Mutating a nanobody against an archaeal PIN domain protein

The target was a PIN domain-containing protein from Euryarchaeota, possibly represented here by just one domain.

Target sequence: METDRLRSNRIAVIFDTNFILSCLKFGISFEDLDLVIEKRFEIFIPSNVIYELKNLDLNNEDSILRNIALKLIDKYKILRLKGNVDTSILSFAEKKRCIVCTNDKKLRHALRKKSIPVIFIRNRKYLELDGIIL

Starting nanobody: QVQLQESGGGLVQAGGSLRLSCAASGTISSFAPMGWYRQAPGKEREFVATILRDGRTIYADSVKGRFTISRDNAKNTVYLQMNSLKPEDTAVYYCAVYDSLYDQRFYWGQGTQVTVSS

Modelled complex:
């Protein structure tokens, strides 16, 4: 048994821009991931997601939520991804074991076609896992 | 409809403490975030602290370590314990809650004055 294999058993969890805002908007804690992920995991925020979040053209109410969200994610590790958010997440997830958190149905469909597990918000209330964590 | 009532403001010497309370009308356990903002004369309203439904807290850098936000779900009340107060903390403090179920908007209290003298 190798020490690196024990550490590498932590699954990377990758957040999409809209997932971050929607969790805050609906009062869903990122700690709720513990309810749907039975394995050890670590949250990563793609750098291009942070850029997109900072630059979204939002109304006054959502801009307040955006500022809280930026403070909330400050404590998580950054995953350096470039270019289009959806494309970069999909490309990364094809090469690395991870779970993607997104409410974007198009991205969810693309990820699931490649057997990548997806977590999304159901009924504005709770997180739901689509797929199997291997 | 949500109504918020702040209390606990007042005049205090620098280094002192105050505890703000904000009572929300009705039984609204779905509110997130709940928090405090402040506005000094001639300045824009700024974020102070927020508490999420699960109890996780977020603070502005200027108050971290000095202020503590908490909530009592049974009383629909959020609190702000303010310690080691500085003249720079002088402002009107506003309670705010976000109604995630119905209106998807912030509701604001009327504000309570906090004045910290040197």
């Amino acid at each position: 048994m190798e020490t690196d294999r024990l550490r590498s058993n932590r699954i990377a969890v990758i957040f999409d821009t809209n997932f971050i805002l929607s969790c805050l908007k609906f009062g869903i804690s990122f700690e709720d991931l513990d309810l749907v992920i039975e394995k050890r995991f670590e949250i990563f925020i793609p750098s291009n997601v942070i850029y997109e979040l900072k630059n979204l053209d939002l109304n006054n109410e959502d801009s307040i939520l955006r500022n809280i969200a930026l403070k909330l994610i400050d404590k998580y590790k950054i995953l350096r991804l470039k270019g289009n958010v959806d494309t970069s997440i999909l490309s990364f997830a094809e090469k690395k074991r991870c779970i993607v958190c997104t409410n974007d149905k198009k991205l969810r469909h693309a990820l699931r076609k490649k057997s990548i597990p997806v977590i999304f918000i159901r009924n504005r209330k709770y997180l739901e896992l689509d797929g199997i964590i291997l | 409809q949500v109504q918020l009532q702040e209390s606990g403001g007042g005049l205090v010497q620098a280094g002192g403490s105050l505890r703000l309370s904000c009572a929300a009308s009705g039984t609204i356990s779905s509110f997130a975030p709940m928090g405090w903002y402040r506005q000094a004369p001639g300045k824009e309203r700024e974020f102070v602290a927020t508490i999420l439904r699960d109890g996780r807290t977020i603070y502005a850098d200027s108050v971290k370590g000095r202020f503590t936000i908490s909530r009592d779900n049974a009383k629909n009340t959020v609190y702000l314990q303010m310690n080691s107060l500085k003249p720079e903390d002088t402002a009107v403090y506003y309670c705010a809650v976000y109604d995630s179920l119905y209106d998807q908007r912030f509701y604001w209290g009327q504000g309570t004055q906090v004045t910290v003298s040197s």

The site comprised two largely helical stretches of the target, Leu24 to Asp32 and Glu61 to Lys75, where hydrophobic side chains lay among charged ones. Residues are numbered sequentially along each chain, without an antibody numbering scheme. Every structure and binding outcome here was predicted by computer, and none was measured. Each trial mutated the incumbent, meaning the best design up to that point.

1. Tyr98Leu replaced a tyrosine in the binder's CDR3 that rested against target Lys25 and Leu65. Predicted affinity fell sharply, and the starting design remained the incumbent. The variant could not be placed reliably on the target, which suggested that leucine's hydrophobicity was no substitute for the broad aromatic side chain.

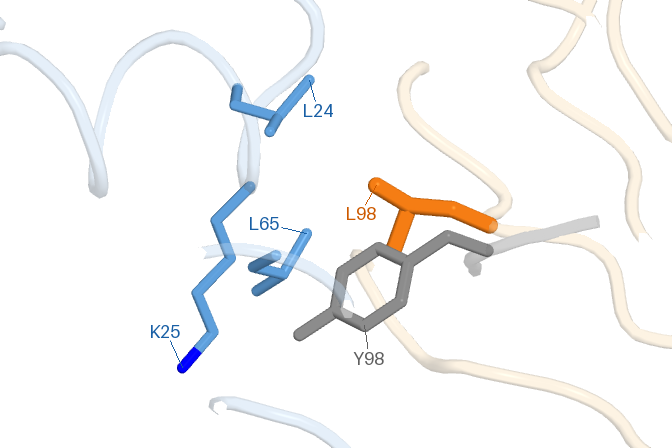
Tyr98Leu, with the old side chain in gray, the new one in orange, and target Leu24, Lys25 and Leu65 in blue. Throughout, dashed lines are the polar contacts of just the one model drawn; the text goes by what most predictions agree on, which may be fewer bonds.

2. Pro33Leu changed a CDR1 proline that touched target Leu65. A large rise in predicted affinity made this the new incumbent. The leucine reached target Leu24, while binder Arg56 lost its packing against target Glu31. A longer nonpolar side chain probably filled the space beside the target's leucines more fully, although removing proline may also have relaxed the loop.

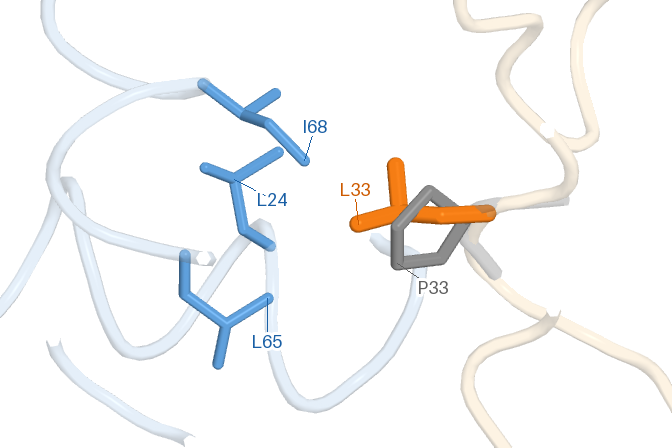
Pro33Leu beside target Leu24, Leu65 and Ile68.

3. Tyr98Thr put a short, branched residue in place of the CDR3 ring lying against target Lys25 and Leu65. Predicted affinity dropped steeply, and the mutation was discarded. No dependable bound arrangement emerged. Threonine retained a hydroxyl but presumably lacked the reach to span the two target residues.

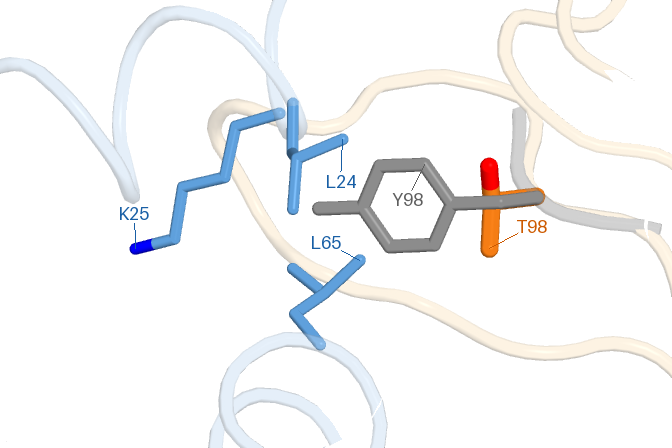
Tyr98Thr laid onto the incumbent's pose, with target Leu24, Lys25 and Leu65.

4. Arg56Trp removed a CDR2 arginine whose positive charge sat near that of target Lys75. Predicted affinity was essentially unchanged, so arginine stayed. Tryptophan lay against target Ser29, Phe30, Leu72 and Lys75, but its neighbours' contacts shifted. Binder Leu52 left target Leu72, binder Arg53 lost a hydrogen bond to target Gly27, and binder Asp54 approached the similarly charged target Asp32. These costs may have cancelled the added packing.

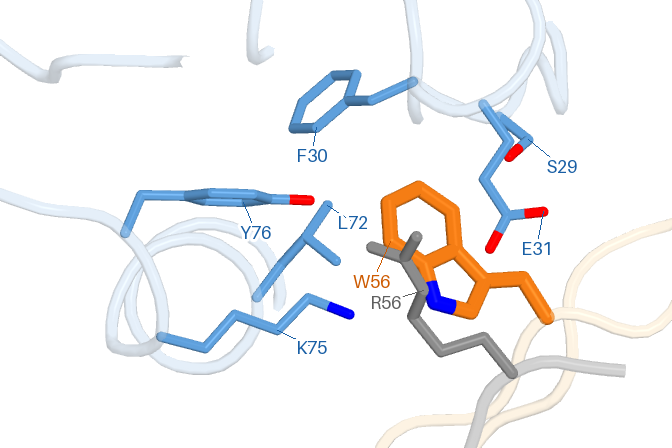
Arg56Trp among target Ser29, Phe30, Leu72 and Lys75.

5. Ser100Asn enlarged a CDR3 serine in contact with target Phe26. The incumbent was kept, as predicted affinity held level. Asparagine formed a hydrogen bond to the backbone of target Phe26 and touched both that residue and Gly27. An amide must give up water to make such a bond, which may have left no net gain.

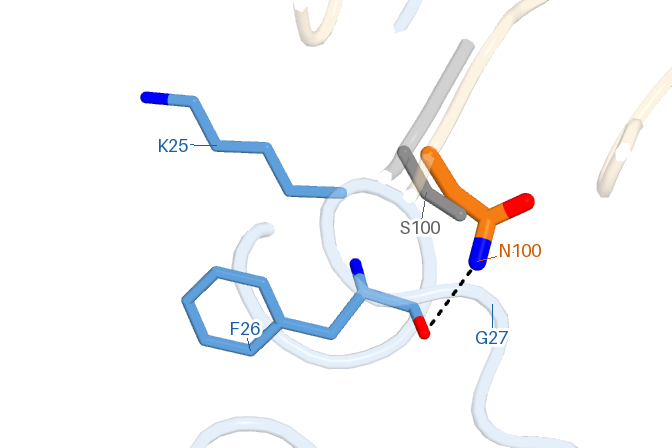
Ser100Asn next to target Lys25, Phe26 and Gly27.

6. Arg56Tyr exchanged the CDR2 arginine near target Lys75 for a neutral aromatic residue. Predicted affinity rose, and the mutation was carried forward with Pro33Leu. Tyrosine settled against target Ser29, Glu31 and Leu72 and hydrogen-bonded to Lys75. Binder Leu52 traded target Leu72 for Gly27 and Ser29, and binder Ala32 met target Phe26. Relief of charge repulsion probably helped, a benefit that the bulkier tryptophan may have offset through a poorer fit.

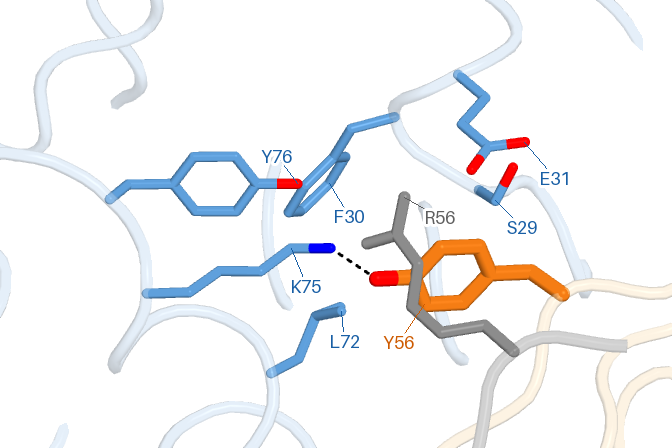
Arg56Tyr among target Ser29, Glu31, Leu72 and Lys75.

7. Ile58Val trimmed one carbon from a CDR2 side chain that leaned on target Lys71 and Leu72. There was no appreciable change in predicted affinity, and isoleucine was retained. Valine kept only the Lys71 contact, while binder Thr50 gained one with target Ile68. The position seemed to tolerate a slightly smaller nonpolar residue.

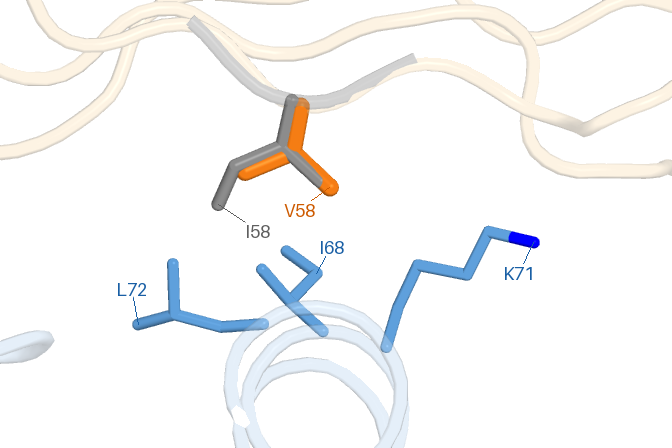
Ile58Val facing target Ile68, Lys71 and Leu72.

8. Tyr98Asn substituted a small amide for the CDR3 tyrosine spanning target Lys25 and Leu65. Predicted affinity fell far below the incumbent's. Asparagine only grazed target Leu24 and Lys25. CDR2 loosened too, as binder Asp54 lost its hydrogen bond to the backbone of target Ser29 and binder Tyr56 left target Ser29 and Glu31. The ring at position 98 may therefore have helped seat the whole nanobody.

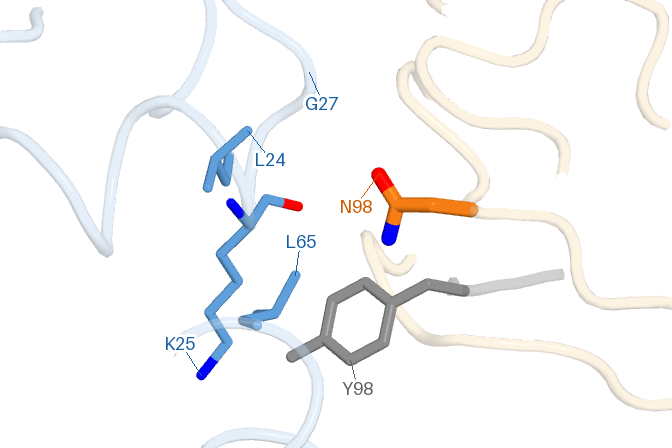
Tyr98Asn with target Leu24, Lys25, Gly27 and Leu65.

9. Phe106Leu altered a CDR3 residue that covered target Glu61, Ile64 and Leu65 and hydrogen-bonded to Glu61 through its own backbone. Predicted affinity fell, and phenylalanine stayed. Leucine preserved the hydrogen bond and the contacts with Glu61 and Ile64 but no longer reached Leu65. Binder Trp108, in the framework, picked up target Ile64, apparently without making up for the missing ring.

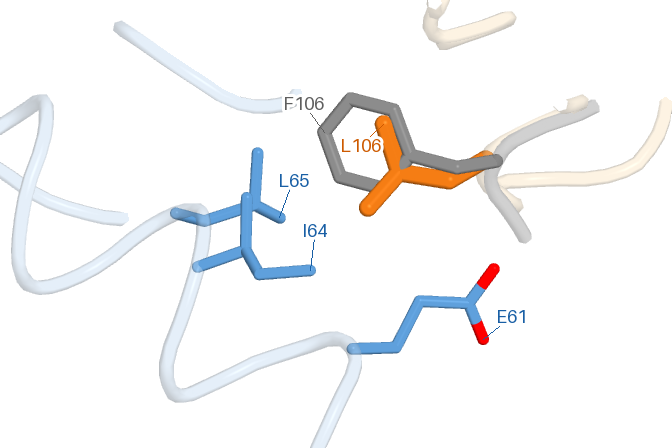
Phe106Leu against target Glu61, Ile64 and Leu65.

10. Leu33Lys placed a charge at the CDR1 position that, in this incumbent, touched target Leu65. The result was a large fall in predicted affinity, so leucine remained. The variant had no trustworthy placement on the target. A likely cause was the cost of burying a charged amine among nonpolar side chains.

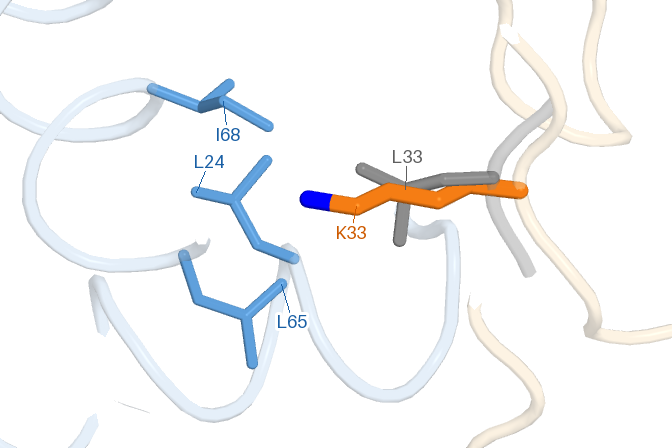
Leu33Lys laid onto the incumbent's pose, with target Leu24, Leu65 and Ile68.

11. Ile58Thr introduced a hydroxyl where the CDR2 isoleucine met target Lys71 and Leu72. Predicted affinity fell heavily, and the incumbent stood. Like valine, threonine kept Lys71 and lost Leu72, but binder Leu52 and Tyr56 also came away from target Ser29, and Leu52 from target Leu24. Because valine and threonine are nearly the same shape, polarity was the likelier culprit than size.

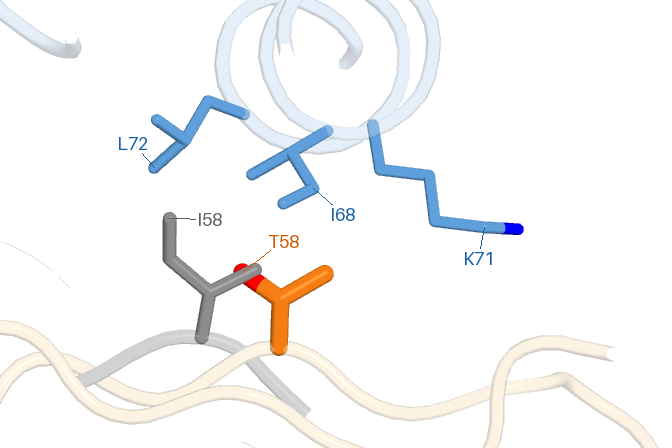
Ile58Thr facing target Ile68, Lys71 and Leu72.

12. Tyr56Val removed the CDR2 side chain that contacted target Ser29, Glu31 and Leu72 and hydrogen-bonded to Lys75. Predicted affinity hardly moved, and tyrosine was kept. Valine merely brushed target Leu72 and Lys75, while binder Arg53 regained its hydrogen bond to the backbone of target Gly27. This suggested that tyrosine's earlier benefit owed more to replacing arginine without excess bulk than to its own contacts.

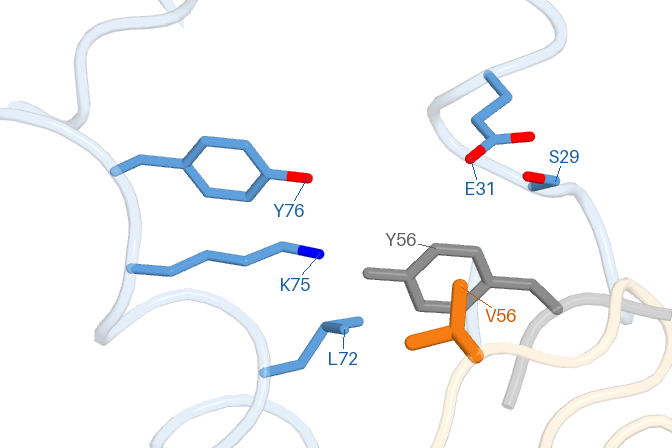
Tyr56Val among target Ser29, Glu31, Leu72 and Lys75.

13. Leu52Asn swapped a CDR2 leucine nestled against target Leu24, Gly27 and Ser29 for a polar residue of similar size. A steep fall in predicted affinity ruled it out. Asparagine made only faint contact with target Ser29, and binder Asp54 and Tyr56 each lost an interaction with that residue. The leucine's nonpolar packing probably held CDR2 against this stretch of the target.

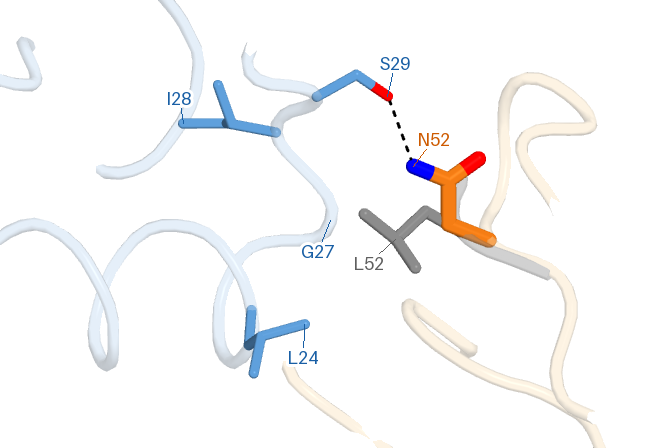
Leu52Asn beside target Leu24, Gly27, Ile28 and Ser29.

14. Tyr98Asp put an acidic residue where the CDR3 tyrosine contacted target Lys25 and Leu65. Predicted affinity fell by a wide margin, leaving the incumbent in place. The complex could not be modelled with confidence. Any attraction to the lysine was presumably outweighed by losing the ring and bringing a charge near the leucine.

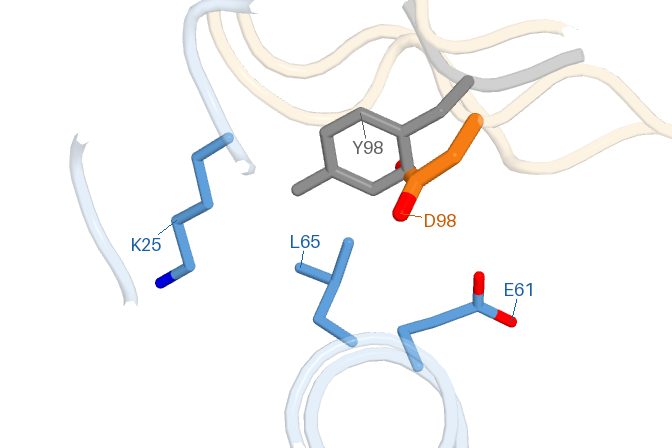
Tyr98Asp laid onto the incumbent's pose, with target Lys25, Glu61 and Leu65.

15. Ser100Gly removed the side chain of the CDR3 serine, which now hydrogen-bonded to the backbone of target Lys25 as well as touching Phe26. Predicted affinity rose, and the variant became the incumbent. Glycine scarcely contacted either residue, but neighbouring binder Leu101 came to rest on target Phe26. Glycine's small size or backbone freedom may have let the loop trade a polar contact for a more useful hydrophobic one.

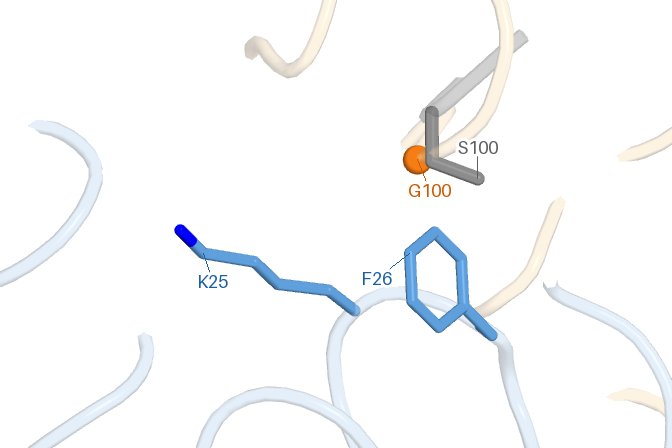
Ser100Gly next to target Lys25 and Phe26.

16. Tyr102Arg changed a CDR3 tyrosine that had no persistent contact with the target. Predicted affinity stayed about the same, and the mutation was not adopted. Arginine found no lasting partner either, probably because the position lay outside the interface.

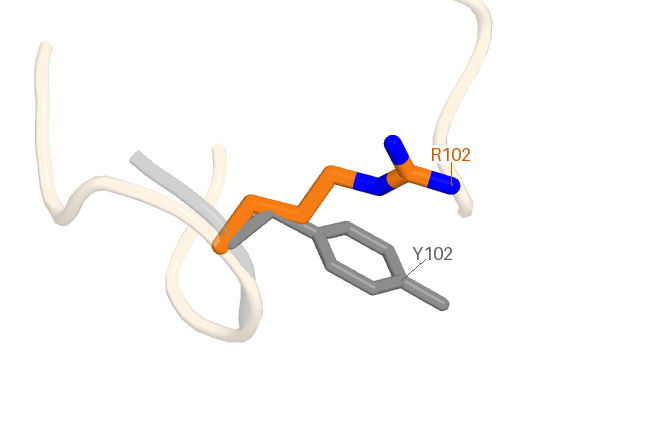
Tyr102Arg, with no target residue close enough to be drawn.

The best design was Pro33Leu/Arg56Tyr/Ser100Gly. Its predicted affinity was far above that of the starting nanobody, and its interface was modelled with confidence.

Final nanobody: QVQLQESGGGLVQAGGSLRLSCAASGTISSFALMGWYRQAPGKEREFVATILRDGYTIYADSVKGRFTISRDNAKNTVYLQMNSLKPEDTAVYYCAVYDGLYDQRFYWGQGTQVTVSS

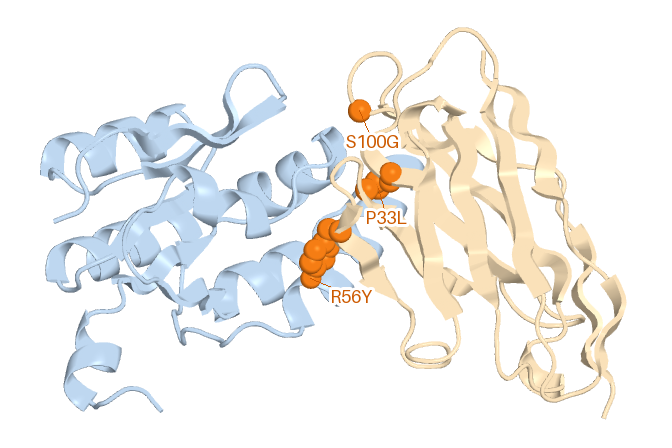
The final complex, with the target in pale blue, the binder in pale orange, and the Pro33Leu/Arg56Tyr/Ser100Gly side chains as orange spheres.

Against this target, the predictions favored aromatic residues in CDR3, with binder Tyr98 on target Lys25 and Leu65, and binder Phe106 on target Glu61, Ile64 and Leu65. They also favored nonpolar side chains in CDR2, with binder Leu52 near target Leu24 and isoleucine or valine at position 58. Leucine at binder position 33 gave the largest predicted gain, although it had no steady contact in the final model, so packing may not be the whole explanation. Binder Arg53 and Asp54 supplied hydrogen bonds to target Phe26 and Ser29 but were never varied.

At binder position 56, near target Lys75, the preference was for a neutral residue smaller than tryptophan, with tyrosine and valine about equal. Glycine suited position 100, where it seemed to let binder Leu101 reach target Phe26. The predictions argued against losing the rings at binder positions 98 and 106, placing a charge at 33, or making 52 or 58 polar. Extra contacts alone did not guarantee a rise in predicted affinity.